Redesigning a minibinder against a putative transcriptional regulator from the TACK group

Target sequence: MARRRSRLQIYLDVLKVVASGVHKPTQIMYKCNLSWVPLKEILNSLVDRDLIRVREVGKRRVYEITEKGWNVIRYFDRAFKEMGKLIYVSAK

Starting binder: KIKLEDIDLDDLSEDNLNDIMDFAFDLVQVAKPKKKYGIKRVKKIIKYFSKHNPALGRFFKNLIIGLILMFFGDGDEELLEELEEEEQ

Computed backbone of the complex, before any changes:
Amino acid sequence: MARRRSRLQIYLDVLKVVASGVHKPTQIMYKCNLSWVPLKEILNSLVDRDLIRVREVGKRRVYEITEKGWNVIRYFDRAFKEMGKLIYVSAK
Amino acid sequence: KIKLEDIDLDDLSEDNLNDIMDFAFDLVQVAKPKKKYGIKRVKKIIKYFSKHNPALGRFFKNLIIGLILMFFGDGDEELLEELEEEEQ
Repeated sequence: MARRRSRLQIYLDVLKVVASGVHKPTQIMYKCNLSWVPLKEILNSLVDRDLIRVREVGKRRVYEITEKGWNVIRYFDRAFKEMGKLIYVSAK
Repeated sequence: KIKLEDIDLDDLSEDNLNDIMDFAFDLVQVAKPKKKYGIKRVKKIIKYFSKHNPALGRFFKNLIIGLILMFFGDGDEELLEELEEEEQ
């Protein structure tokens, strides 16, 4: 069964890939397994929220994470850590 | 669409926790246009989860804050500070 990523998971995947130091849109597309149109929409949304910033290097556009973007990752990491603990307790 | 009353707080399976994540996503979308009334309800729900299970409360609170940061517009920092103040 192929499991489709939720909208939240896709946005978070893109954000985390940028946070890891992947700045070029084509590389982000590959790492996140996204096509151009949905990736462009997500990147624009993340820029609009100030979670990443766009910077022009020559004729290329590159993306960098902001402090607010790191903050988002931190809160979701905390949430998923708690989720993992809860699942572990229930799985006995 | 998942309602608060339909969530079993004793069910800690991955499926139920995923349902709680869907509920949180919907709650944030509804809370955004209602300003402080929306945040007041969010705070009550966080307390409801925390009172039952502190780890469930921490899960939900961190999830809500992340969702607000990710999907809300500029100017929501005041609301986020209000939510974070309750941790102190």

All structures and binding outcomes here are predictions from modeled interfaces, not measurements.

1. The first design combines L17F in binder helix 1 with L80I in helix 4, and predicted affinity is higher than at the start. F17 meets the same target residues as the leucine (M83, L86 and I87), and its larger ring may fill that hydrophobic patch better. I80 only grazes target Y75. Neither replacement is tested alone, and both enter the baseline, the best design so far.

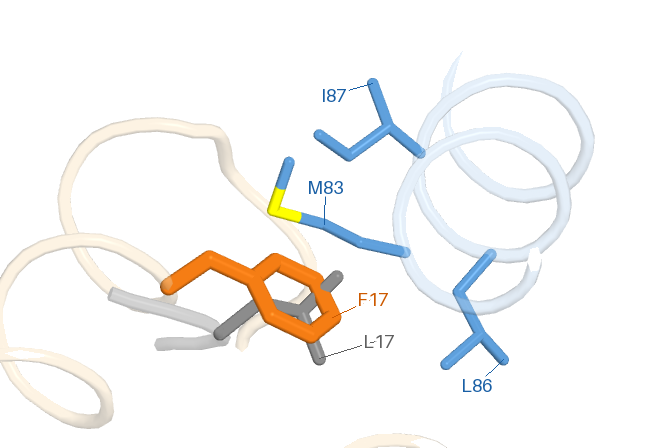
L17F beside target M83, L86 and I87, with the old side chain gray, the new one orange and the target's residues blue. Here and below, any dashes link polar atoms that lie close in one sampled model; the text counts only contacts that most of the models share.

2. With A55R and F72I in helix 3, predicted binding is about the same. Alanine contacts only target L86, while arginine also forms a salt bridge with target E82 and approaches the like-charged K85. I72 loses a backbone hydrogen bond to target R49. Gains and losses may cancel, and the baseline stays.

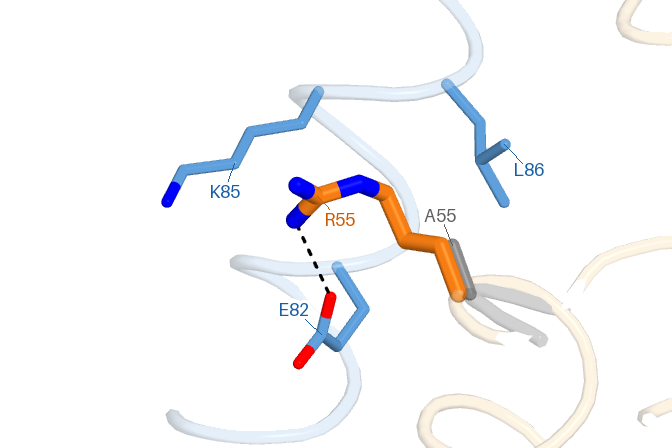
A55R with target E82, K85 and L86.

3. Combining I65G, I68S, G73L and E84Q gives a poorer predicted binder. Target Y75 loses its packing against binder I65 in helix 3 and its hydrogen bond with binder E84 in helix 4. Uncovering this ring plausibly outweighs the new backbone hydrogen bond from binder L73 to target R49. All four are dropped.

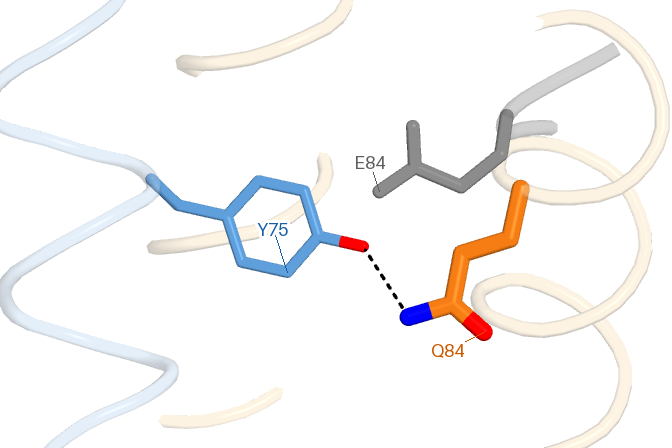
E84Q near target Y75, with the old binder laid onto the new pose.

4. F25E, D26N, N62Y and M70L together leave computed binding roughly level. In helix 1, E25 gives up packing on target R7 and L8 but takes over the salt bridge to R7 from binder D26. In helix 3, Y62 adds contacts with target Y75 and E82, and L70 trades target L51 for V72. The baseline is unchanged.

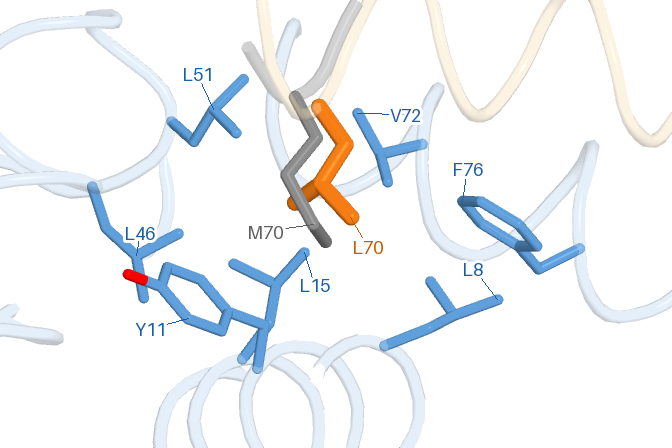
M70L among target Y11, L51, V72 and F76.

5. The next design joins D15E and P54K to N62Y and M70L, and predicted affinity barely moves. Binder positions 15 and 54 have no lasting target contact before or after. Y62 again touches more of the target than asparagine, so a broader footprint need not improve the prediction. None is kept.

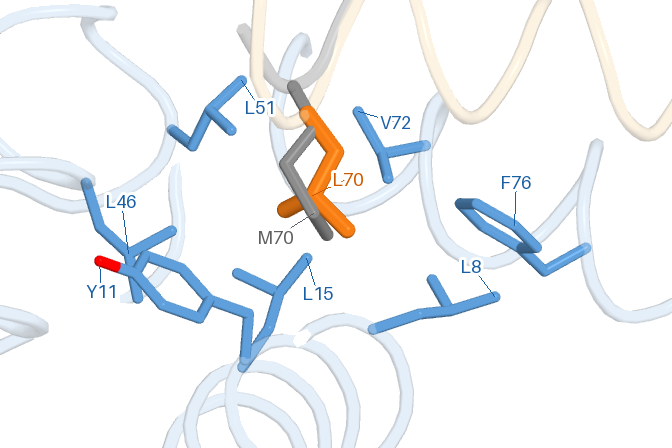
M70L with target L8, Y11, V72 and F76.

6. Pairing F25M with M70L makes little difference to predicted binding. M25 loses the ring's contacts with target R7 and L8, while binder F71 picks up both. L70 still lies against target Y11 and F76, suggesting that this hydrophobic site accepts leucine as well as methionine. The baseline holds.

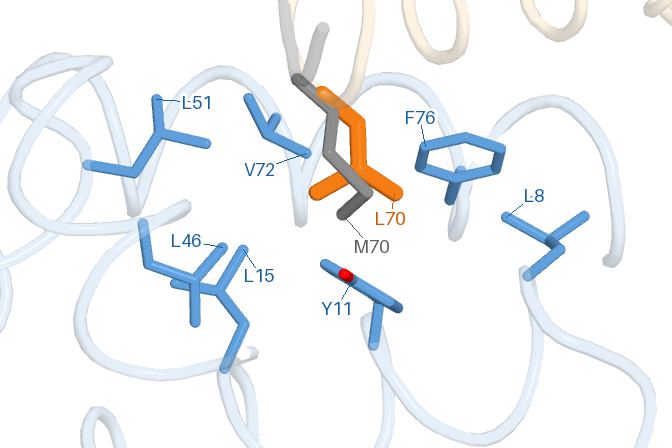
M70L near target Y11, L15, L51 and F76.

7. With R58N and F59K in helix 3, computed binding goes down sharply. N58 loses both the packing and the salt bridge with target E82. K59 keeps target M83 but loses A79, and it puts a charge where an aromatic ring covered a nonpolar surface, which is probably costly. Both are discarded.

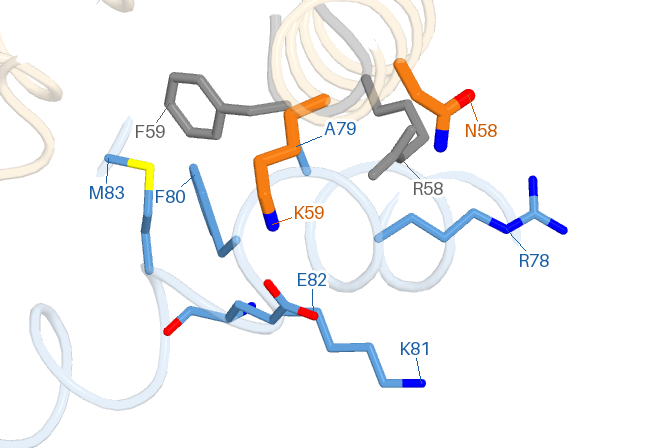
F59K and R58N facing target A79, E82 and M83.

8. The set F17V, R58N, L69N and G73A is predicted to destabilize the complex greatly. The small V17 retains only target M83, losing L86 and I87. N58 touches target E82 without a salt bridge, and the polar N69 in helix 3 loses target K68 and N71. Several contacts thin out at once, so no single replacement can be blamed, and none is kept.

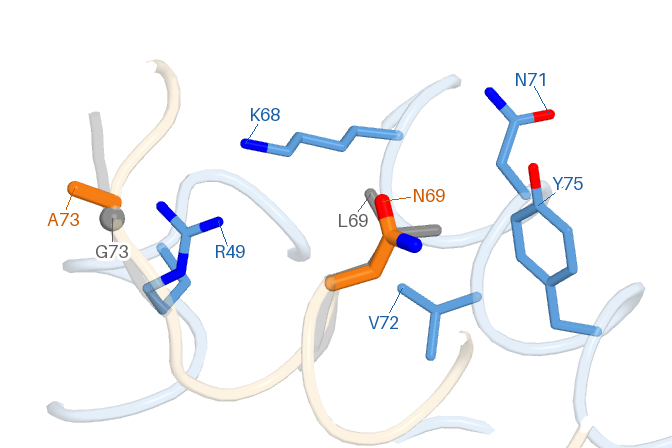
L69N and G73A near target R49, K68, V72 and Y75.

9. For E14M, F25M, A55R and I65K, predicted binding is stronger. In helix 1, M14 packs against target M83 where glutamate only brushed I87, and M25 keeps target L8 but not R7. R55 again pairs with target E82, and K65 preserves the contact with target Y75, presumably through its long carbon chain. A55R and F25M appeared in neutral designs, which hints at E14M or I65K without isolating either. All four join the baseline.

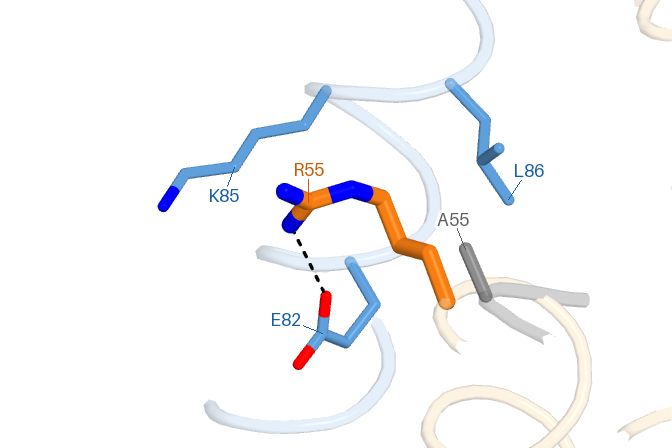
A55R alongside target E82, K85 and L86.

10. Two loop replacements, D10N and D74K, leave predicted affinity essentially unchanged. Neither position holds a steady target contact before or after, which may explain why even a charge reversal is tolerated. The baseline remains design 9.

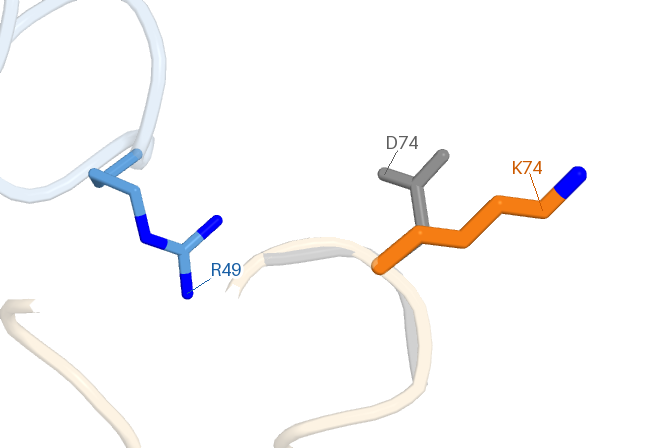
D74K and target R49.

11. L12Y in a loop and Q29D in helix 1 yield a comparable predicted binder. Y12 adds target L86 to the leucine's contact with S90, while binder position 29 only skims target R7 either way. The extra contact brings no evident benefit, and neither is adopted.

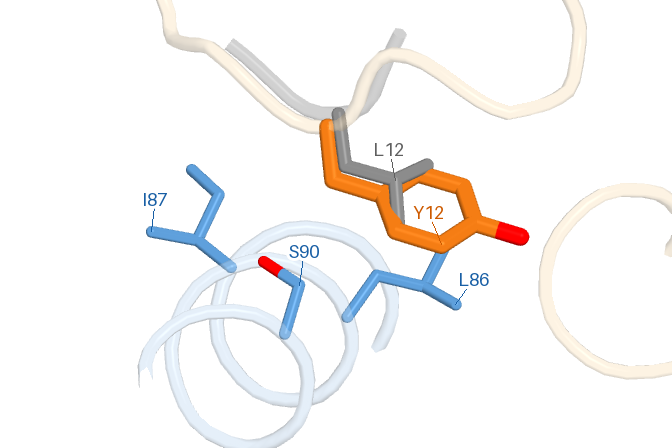
L12Y beside target L86, I87 and S90.

12. Predicted affinity is lower with L63M and F71L, both in helix 3. M63 extends from target F76 to A79 and F80, but L71 loses the phenylalanine's packing on target R7 and Y11. The missing ring is the likelier cause, since leucine has less reach and no flat face to lay against tyrosine. The baseline stands.

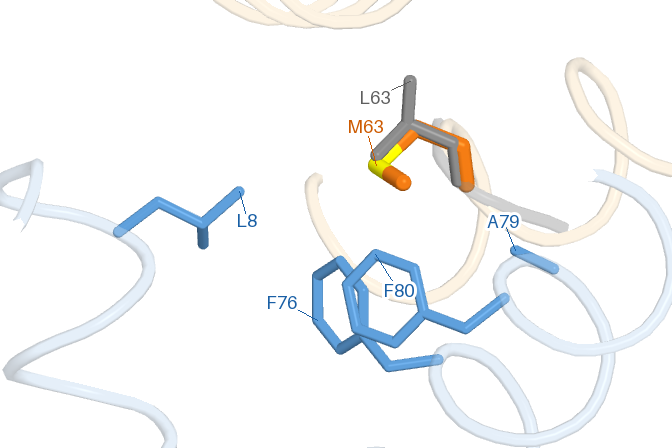
L63M with target F76, A79 and F80.

13. When L69R in helix 3 is paired with E77K in helix 4, predicted binding is much weaker. R69 loses target Y75 and brings a positive charge close to target K68, while K77 loses the glutamate's contact with that lysine. Binder F71 also leaves target R7 and Y11. Charge repulsion may contribute, and both are rejected.

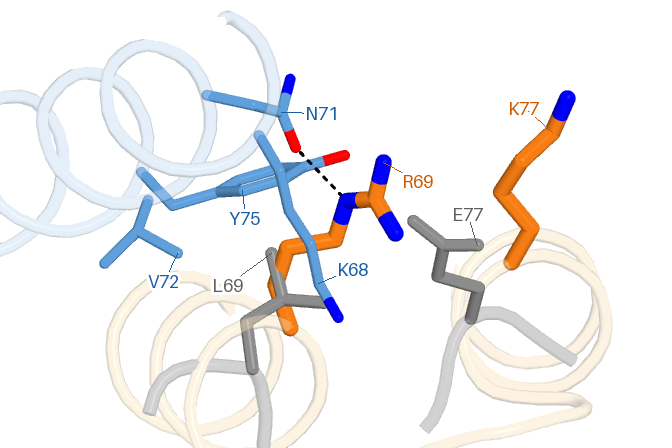
L69R and E77K near target K68, V72 and Y75.

14. D74L in the loop and D76Y in helix 4 make a far poorer predicted binder. L74 gains a contact with target D50, but Y76 forfeits the aspartate's salt bridge to target K68. Binder E77 takes up that pairing, so the contacts only partly explain the large drop. Neither is retained.

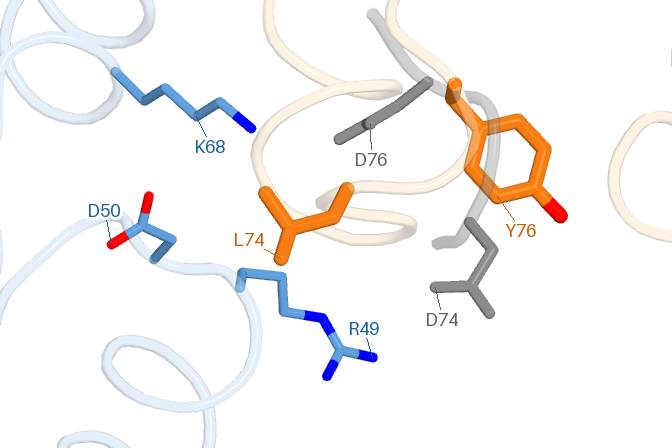
D74L and D76Y near target R49, D50 and K68, with the old binder laid onto the new pose.

15. Computed binding goes far down with N62G and D74S. Asparagine rests on target R78 and A79, whereas glycine hardly touches the target and may also loosen helix 3. Binder position 74 makes no steady contact either way, so N62G is the more likely culprit. The baseline is kept.

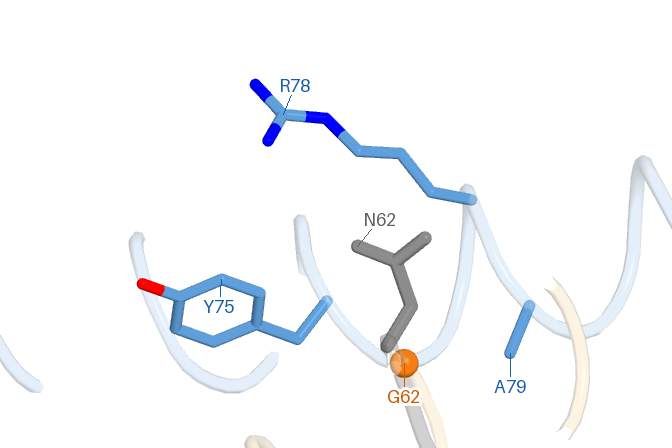
N62G opposite target Y75, R78 and A79.

16. L69R with D74G is predicted to destabilize the complex severely. R69 again keeps target K68 and V72 but loses Y75, and G74 has no steady contact. The drop recurs with binder E77 intact, suggesting that arginine suits this largely hydrophobic spot poorly, although glycine could also disturb the loop. Both are set aside.

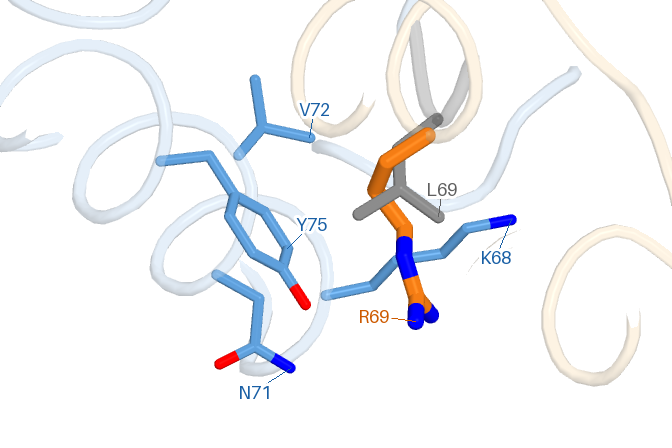
L69R among target K68, N71, V72 and Y75.

17. With R55D and R58Y in helix 3, predicted affinity stays about where it was. Both salt bridges to target E82 disappear, and D55 places a like charge near it. Y58, however, packs on target R78 and E82, which may compensate. Those salt bridges therefore appear replaceable, and the baseline does not change.

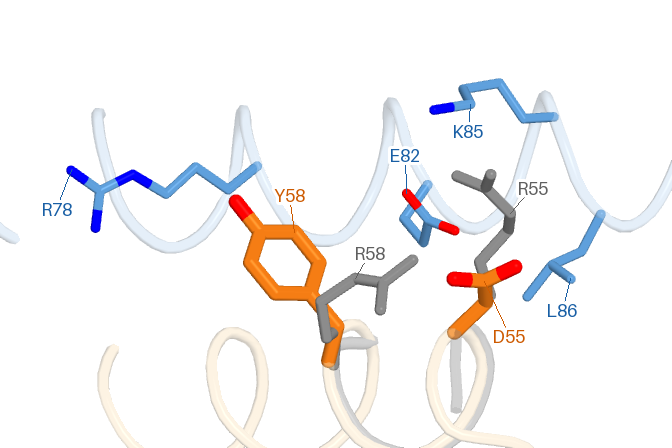
R55D and R58Y with target R78, E82, K85 and L86.

The best design overall is design 9, a better predicted binder than the start, with a confidently modeled interface. It carries E14M, L17F, F25M, A55R, I65K and L80I.

Final binder: KIKLEDIDLDDLSMDNFNDIMDFAMDLVQVAKPKKKYGIKRVKKIIKYFSKHNPRLGRFFKNLIKGLILMFFGDGDEELIEELEEEEQ

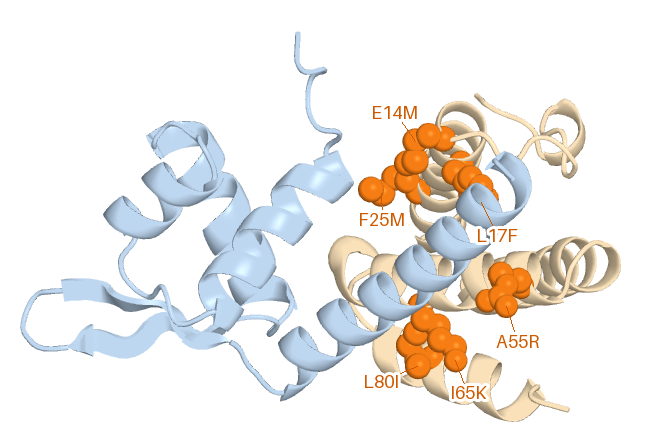
The whole final complex, with the target pale blue, the binder pale orange and the side chains that differ from the start as orange spheres.

For this target, the predictions favor hydrophobic coverage centered on binder helix 3, supported by helix 1. Binder F17, M14 and F59 cover the patch formed by target A79, M83, L86 and I87. Binder L63, L67 and M70 surround target F76, with leucine also tolerated at 70. Binder F71 supplies a ring for target R7 and Y11, and L69 a nonpolar side chain for target V72 and Y75.

Around this core, the predictions favor a substantial side chain at binder positions 58 (arginine or tyrosine), 62 (asparagine or tyrosine) and 65 (isoleucine or lysine), and acidic residues at 76 and 77 near target K68 and at 84 near target Y75. They argue against glycine at 62 or 65, positive charge at 59 or 69, asparagine at 58 and smaller side chains at 17 or 71. Because every replacement was made alongside others, these position-by-position preferences remain inferences.